The target is the glutathione-dependent formaldehyde-activating enzyme of Ewingella americana. The site is a patch of beta strands bordered by loops and helices, and the binder is a helical miniprotein of 65 residues.

Target sequence: MSEQKSSHKGHCRCGKVELTITRPPIMTAACHCTGCQRMTSSAFSMGALVPADAFAVTRGEPEIGGLHGDSNHYHCGHCKSWLFSRPTGFESIVIVKTVMFDDLRDLPPFMETWTSEKLPWASTPAAHSYAQFPPPADLPKLIQQFASR

Starting binder sequence: VIEELRKEIEELEKKKEEFEKRLNELKKNKNYDKFDLQILAWAIDIIKMMIEELRELIEEEERKA

The predicted pose of the binder on its target:
């Protein structure tokens, strides 16, 4: 019998900030927007939606980046790795950067957003692709489909 | 229990309305941050799911009476 893993550990590039997730993500997404390209120096950012009560910073103190307001983007103060983001004023969720986690970095995106801005050569195995983002009614269905996979 | 759940729903409805306003205001900026817009949209959807779960709990408690 397999046991569900009780925690996933992650860290920034330099190791000064350490993170833990104690429950599986409820969604994984690649965001192709040009802001994510510039923020990651890559074709897209890889994120996972996690309940906030399942997430903790276990070492170090992430810093909010200069771009903030509607969302806060948290970075390591030393190596500048983008670690997670939170919507301002909503404490129930966090969007973590999956490549920072030992056990999540191989998890493919289930959905992808802002493909209208994707690099022409970039592709993902995402089952659901959106030119911008899903219509309001779709996210709950996508979360259920992700849980069932 | 039921009254507490109803108050929780009321607070979530207010937060949803606040986020809907923020999303609409963000869209007015020609150079809006697309990831921020996406995060706000996701937050709104999660709040809707939380409200629905609380309504189901109220229905369950009403059946016990």
């Amino acid at each position: 019998m397999s046991e569900q893993k009780s925690s996933h550990k992650g860290h920034c590039r330099c190791g000064k900030v350490e993170l833990t997730i104690t429950r599986p993500p409820i969604m994984t997404a690649a965001c192709h927007c040009t802001g994510c390209q510039r923020m990651t120096s890559s074709a897209f950012s890889m994120g996972a939606l996690v309940p906030a009560d399942a997430f903790a910073v276990t070492r170090g103190e992430p810093e909010i980046g200069g771009l903030h307001g509607d969302s806060n983007h948290y970075h390591c103060g030393h190596c500048k790795s983008w670690l997670f983001s939170r919507p301002t004023g909503f404490e129930s969720i966090v969007i973590v950067k999956t490549v920072m986690f030992d056990d999540l970095r191989d998890l493919p995106p289930f959905m992808e957003t802002w493909t209208s801005e994707k690099l022409p050569w970039a592709s993902t195995p995402a089952a659901h692709s959106y030119a911008q983002f899903p219509p309001p009614a779709d996210l709950p269905k996508l979360i259920q489909q992700f849980a069932s996979r | 229990v039921i009254e507490e759940l109803r108050k929780e729903i009321e607070e979530l409805e207010k937060k949803k309305e606040e986020f809907e306003k923020r999303l609409n205001e963000l869209k007015k900026n020609k150079n809006y941050d697309k990831f921020d817009l996406q995060i706000l949209a996701w937050a709104i959807d999660i709040i809707k799911m939380m409200i629905e779960e609380l309504r189901e709990l109220i229905e369950e408690e009403e059946r016990k009476a």

All structures and binding effects described here are computed predictions, not laboratory measurements. The binder's second helix lies across the site, while its first helix reaches the target's loops around Asp70 and Gly89. Each variant mutates the working design, meaning the best binder so far, which at first is the starting sequence.

Compared with the working design, the binder carrying Asp36Glu shows a loss of predicted affinity. Asp36 hydrogen-bonds to the target's Ser71, despite lying near the like charge of target Asp70. Glutamate keeps that charge but may reach too far for the bond. This is only an inference, since the variant cannot be placed reliably on the target.

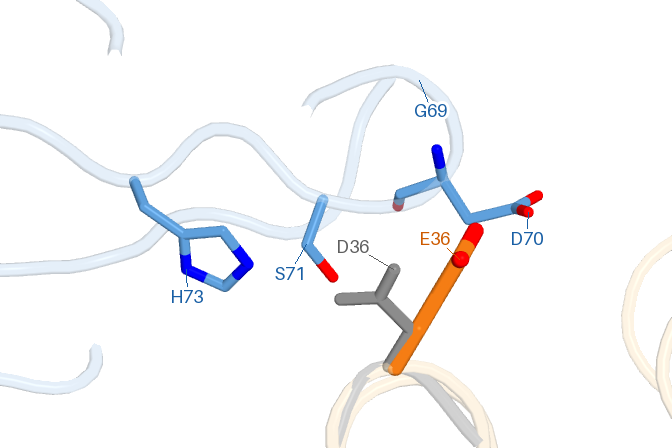
Asp36Glu is overlaid on the earlier pose near target Asp70 and Ser71, with the old side chain gray, the new one orange and target residues blue. The close-ups each come from a single predicted structure, whose polar contacts are dashed; only those that persist from model to model count as bonds in the text.

According to the prediction, Ile39Asp makes the binder worse at holding the target. Ile39 rests against the target's Pro87 and Ile95, and the variant finds no convincing position. Burying a charge against these nonpolar residues is probably costly.

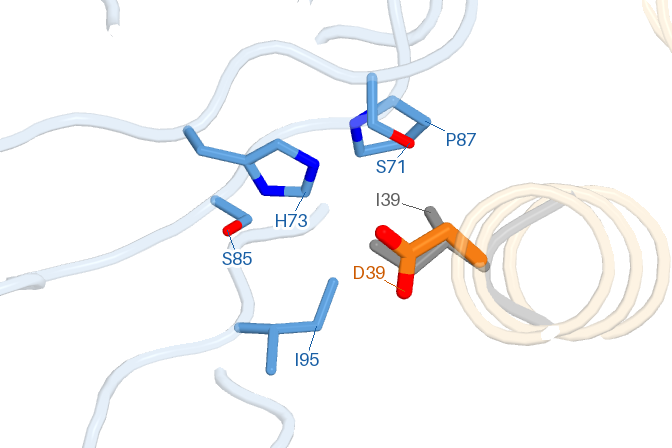
Ile39Asp is overlaid on the earlier pose near target Ser71, Pro87 and Ile95.

Asp36His appears to impair modelled binding. Its placement is uncertain, but a bulky ring may be unable to reproduce aspartate's hydrogen bond to target Ser71.

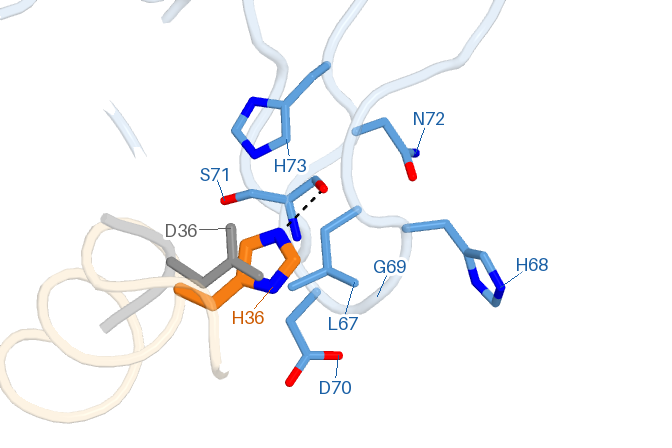
Asp36His is shown with target Asp70, Ser71 and His73.

Predicted binding with Ala41Ser worsens. Alanine's methyl group touches the target's Phe133, and the variant has no dependable pose. In this setting, a hydroxyl may lose contact with water without gaining a partner.

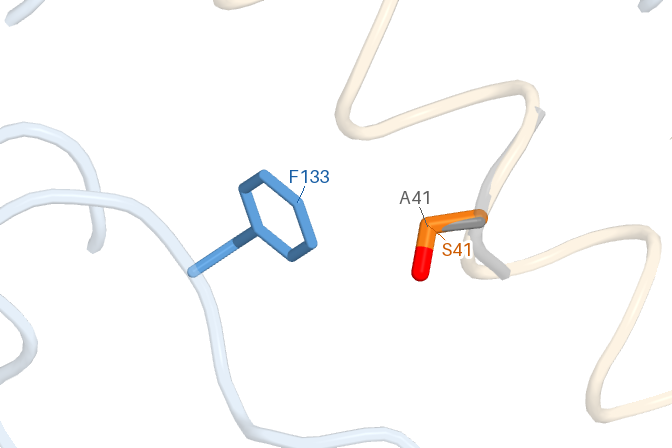
Ala41Ser is overlaid on the earlier pose beside target Phe133.

Consider Ile47Met + Met49Val, which tends to leave predicted binding alone. Met47 takes over isoleucine's contact with target Phe90, while the shorter Val49 keeps target Pro140 but loses Ile143. These hydrophobic exchanges seem tolerated together, but are not kept.

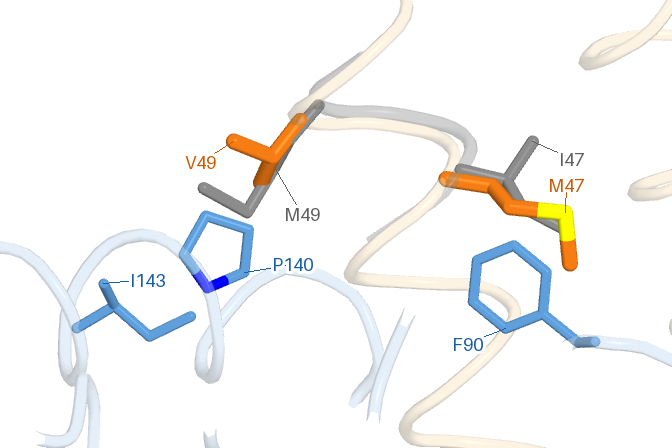
Ile47Met + Met49Val is shown with target Phe90, Pro140 and Ile143.

Relative to the working design, the Trp42Glu binder loses predicted affinity. Trp42 lies against the target's Met111 and Leu139. No reliable complex emerges with glutamate, which plausibly leaves this greasy patch poorly covered and puts a charge beside it.

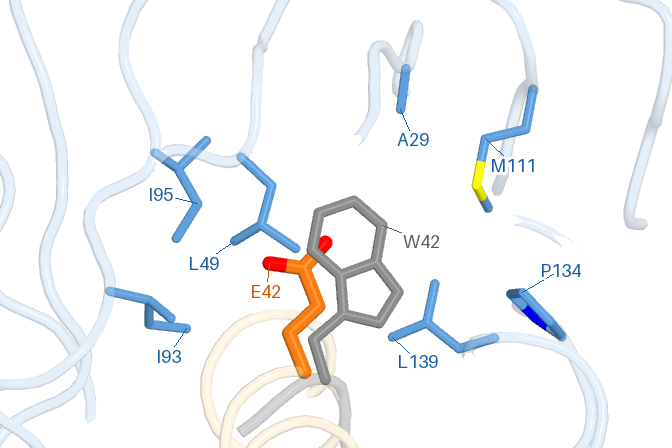
Trp42Glu is overlaid on the earlier pose near target Leu49, Met111 and Leu139.

The prediction makes the Ala43His binder no better or worse at holding the target. Histidine keeps alanine's contact with target Phe90 and adds Gly89, but the binder shifts. Its Asp33 gains a hydrogen bond to target His73 and its Phe35 gains packing, while its Lys15 and Phe19 let go of the target's Gly89 loop. Gains and losses may cancel, and alanine stays.

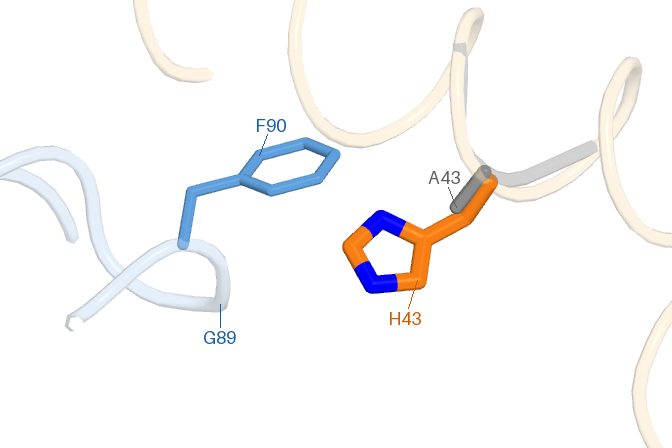
Ala43His is shown near target Gly89 and Phe90, with the old binder overlaid on the new pose.

Asp36Tyr + Ala43Ile appears to impair computed binding severely. There is no trustworthy pose to show what becomes of the contacts with target Ser71 and Phe90. The earlier losses at binder position 36 make tyrosine a suspect, but the two effects cannot be separated.

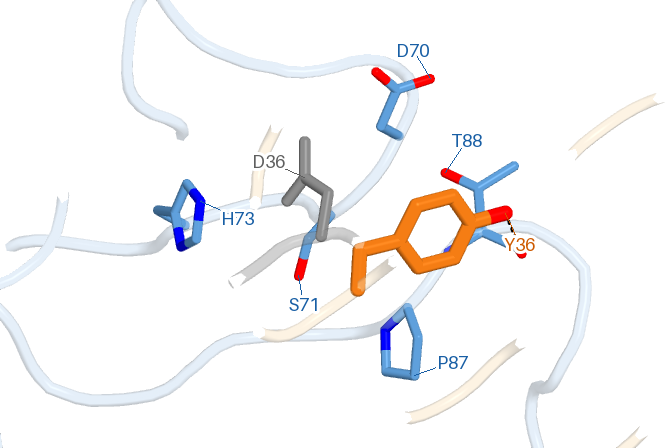
Asp36Tyr is shown with target Asp70, Ser71 and His73.

Predicted binding with Lys15Arg holds. Lysine hydrogen-bonds to the backbone of target Gly89, whereas arginine only grazes that residue, suggesting that the bond contributes little. The working design keeps lysine.

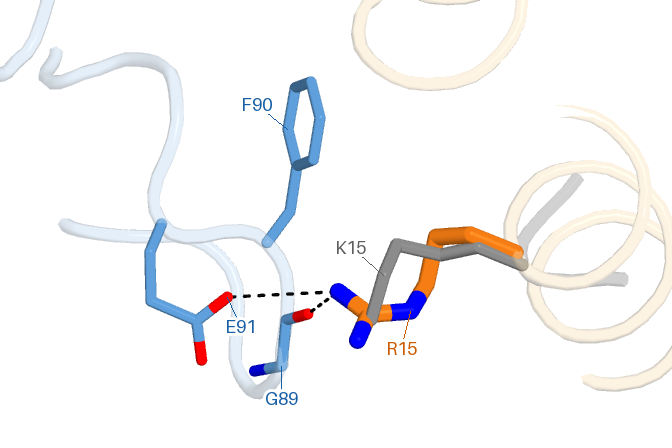
Lys15Arg is shown with target Gly89, Phe90 and Glu91.

Consider Ile47Gln, which is expected to weaken binding. Ile47 leans on target Phe90, and the variant's position is unresolved. Since methionine was tolerated here, glutamine's polarity is a likelier problem than its shape.

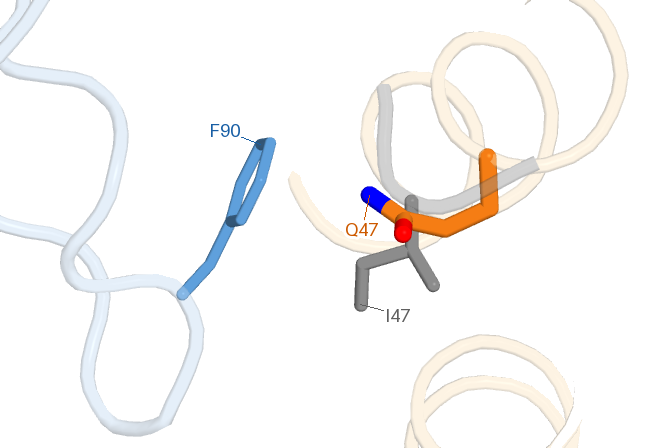
Ile47Gln is shown beside target Phe90.

Against the working design, Leu26Tyr + Gln38Glu shows essentially no change in predicted affinity. Tyr26 makes fuller contact with target Asp70 than leucine does, while binder Asp36 moves off that like charge. Glu38 preserves glutamine's hydrogen bond to target Thr113 and its packing against Phe133, as their similar shapes would suggest. Neither mutation is adopted.

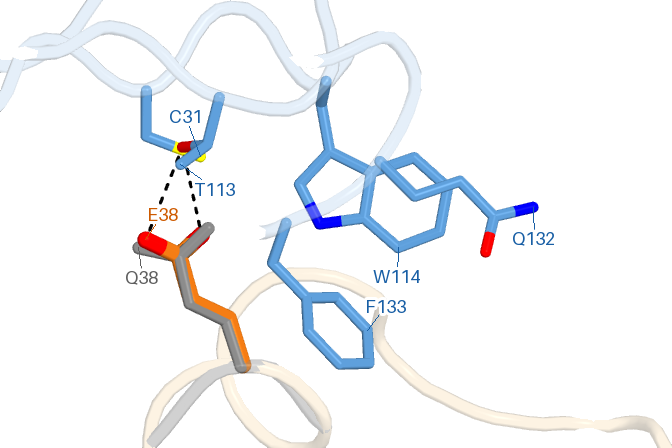
Gln38Glu is shown with target Thr113, Trp114 and Phe133.

According to the prediction, Gln38Phe loosens the binder's hold. The variant has no well-defined pose, but phenylalanine is bulkier and cannot form the hydrogen bond to target Thr113 that glutamine and glutamate share.

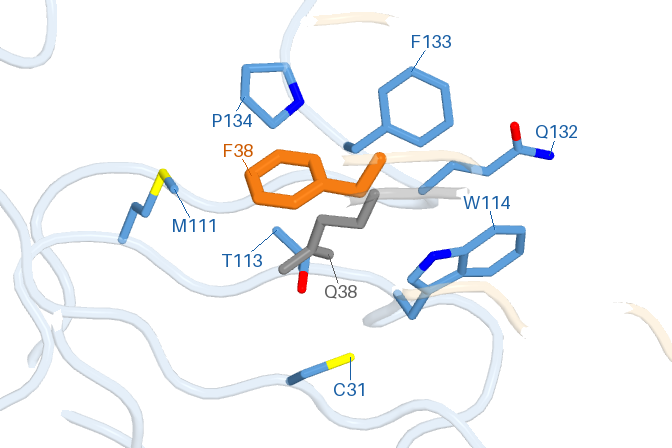
Gln38Phe is shown with target Thr113, Trp114 and Phe133.

Ile39Thr appears to improve modelled binding. The smaller threonine stays against target Pro87 and gives up Ile95. Binder Phe35 now reaches target Ile95 and Ser85, and binder Asp45 hydrogen-bonds to the backbone of target Ala137. Unlike aspartate, threonine is uncharged and retains isoleucine's branching, so it may let the helix settle without burying a charge. This variant becomes the working design.

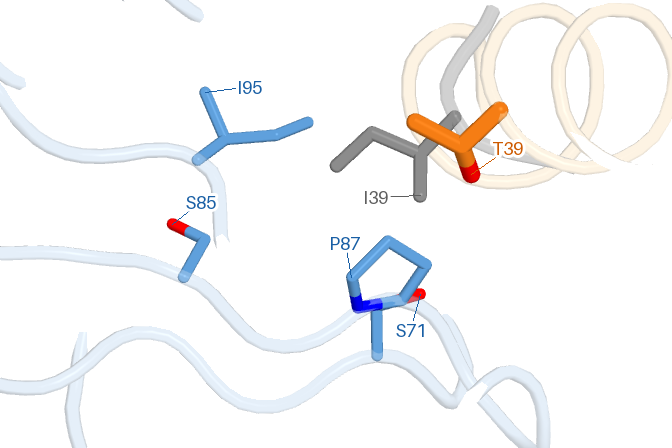
Ile39Thr is shown with target Ser71, Ser85, Pro87 and Ile95.

With Arg22Asn + Lys34Tyr, predicted binding stays about level. Arg22 hydrogen-bonds to the backbone of target Thr88, and Lys34 forms a salt bridge with target Glu117. Neither replacement keeps a consistent contact, and the binder sits differently. The contacts do not explain the unchanged outcome, and the pair is set aside.

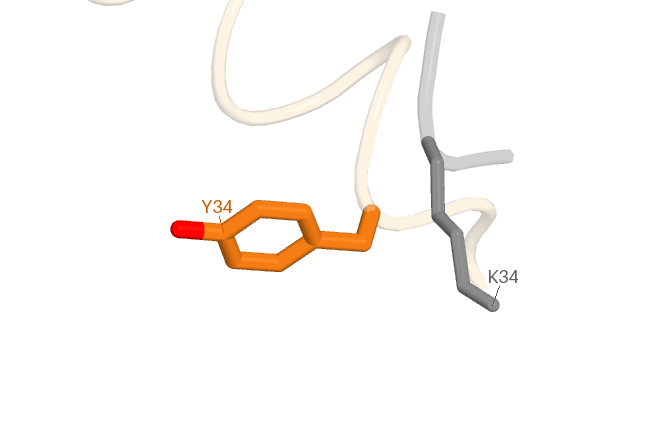
Lys34Tyr is shown with the old binder overlaid on the new pose and no target residue near enough to draw.

Consider Ala41Ser + Ala43Val, which tends to improve predicted binding. Ser41 still touches target Phe133, while Val43 keeps target Phe90 and extends to Pro87. Binder Thr39 gains a hydrogen bond to target Ser71, although binder Phe35 loses its recent contacts. Valine may fill a gap, but it is never tested alone, and serine's earlier loss came before Ile39Thr, so neither earns sole credit. Both are carried forward.

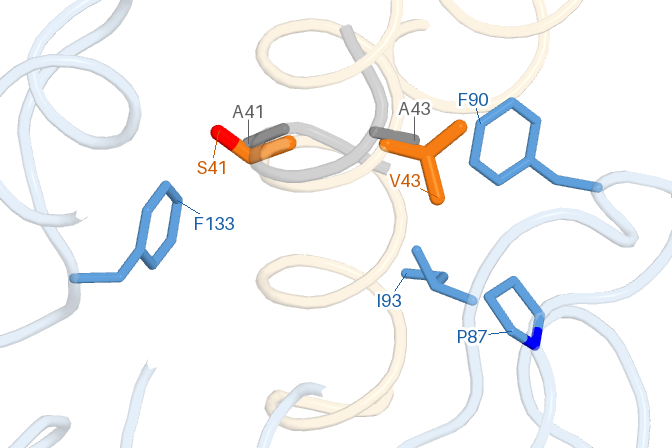
Ala41Ser + Ala43Val is shown with target Pro87, Phe90, Ile93 and Phe133.

Compared with this working design, the Lys34Val binder shows a large loss of predicted affinity. Lysine runs along the target's Cys33 and Trp114 and pairs with Glu117. Valine offers neither the reach nor the charge, and no credible pose is found. The earlier variant with tyrosine here may have escaped this cost by sitting differently.

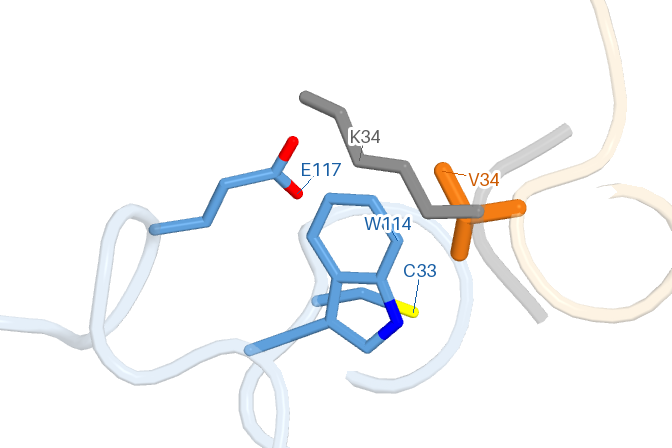
Lys34Val is shown with target Cys33, Trp114 and Glu117.

The prediction makes Lys15Leu + Trp42Ile far worse at holding the target. In the working design, Lys15 touches target Phe90 and Trp42 covers target Met111 and Leu139; the variant cannot be placed with confidence. Losing the broad ring is a plausible cause, though Lys15Leu may contribute.

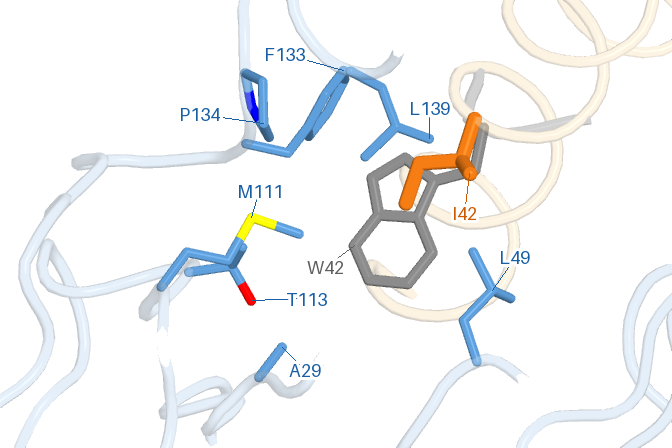
Trp42Ile is overlaid on the earlier pose near target Met111, Phe133 and Leu139.

Asp45Gly appears to strengthen computed binding. Aspartate bonds to the backbone of target Ala137 and touches Leu139 and Pro140, whereas glycine hardly meets that helix. However, binder Ser41 now reaches target Pro136, and binder Trp42 reaches target Met27. Removing a charged side chain from this nonpolar surface may let its neighbours fit better. The mutation joins the working design.

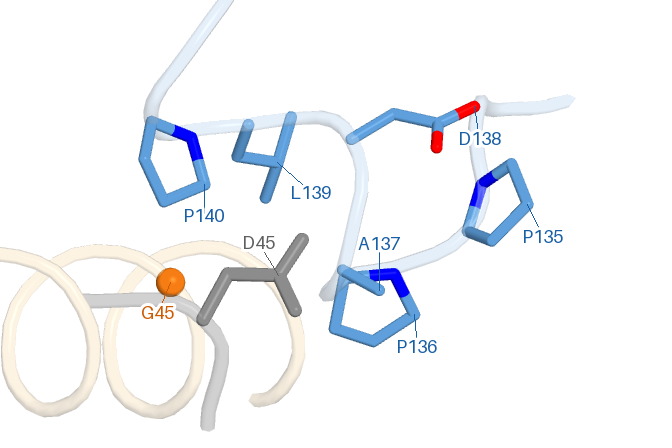
Asp45Gly is shown with target Pro136, Ala137, Leu139 and Pro140.

Predicted binding with Arg22Trp worsens sharply. Arginine forms a salt bridge with target Asp70 and a hydrogen bond to the Thr88 backbone, while tryptophan merely rests on Thr88. Binder Asp33 gains bonds to target His68 and Gly69, but binder Phe35 loses target Cys36 and Trp82, and binder Thr39 loses target Ser71. Since asparagine was tolerated at position 22 in a paired variant, disruption by the bulky ring may matter as well as the lost charge. Arginine stays.

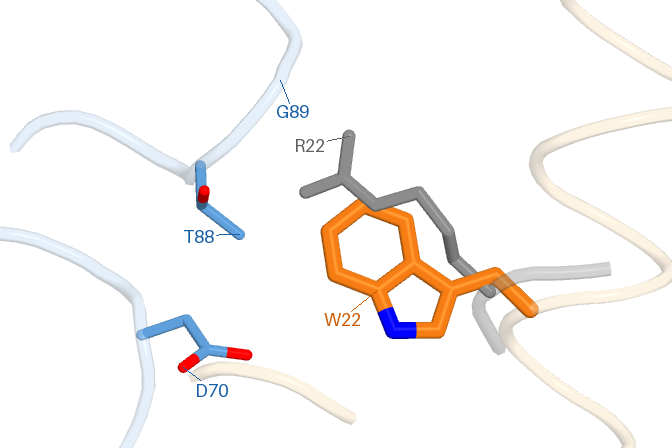
Arg22Trp is shown with target Asp70, Thr88 and Gly89.

The best design overall carries Ile39Thr + Ala41Ser + Ala43Val + Asp45Gly. It is predicted to bind far better than the start, with a confidently modelled interface.

Final binder sequence: VIEELRKEIEELEKKKEEFEKRLNELKKNKNYDKFDLQTLSWVIGIIKMMIEELRELIEEEERKA

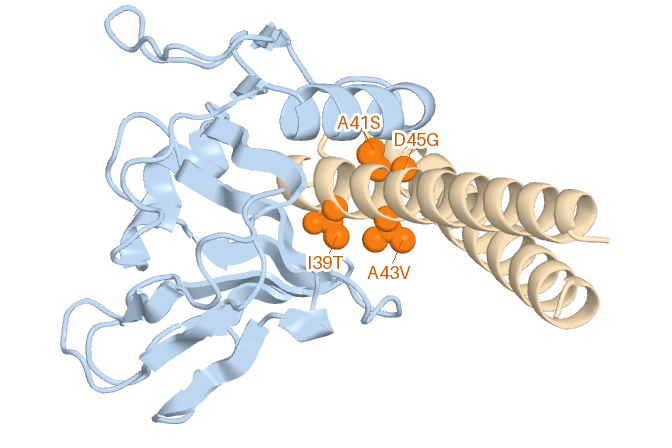
The final complex is shown with the target pale blue, the binder pale orange and the side chains that differ from the start as orange spheres.

Against this target, the predictions favor a helix with a hydrophobic face: a large aromatic at binder position 42 for target Met111 and Leu139, and nonpolar side chains at 43 and 47 for target Phe90. Binder Phe35 and Ile46 also pack into the site, though neither is varied. Small, uncharged residues are favored at 39 and 45, and serine at 41 is favored in the company of Thr39 and Val43.

Around that face, the predictions favor well-matched polar groups: Asp36 for target Ser71, glutamine or a similar hydrogen-bonding residue at 38 for target Thr113, and, in this pose, Lys34 and Arg22 for target Glu117 and Asp70 respectively. They argue against acidic residues at binder positions 39 and 42, a polar residue at 47, larger residues at 36, bulky rings at 22 and 38, and a short nonpolar residue at 34.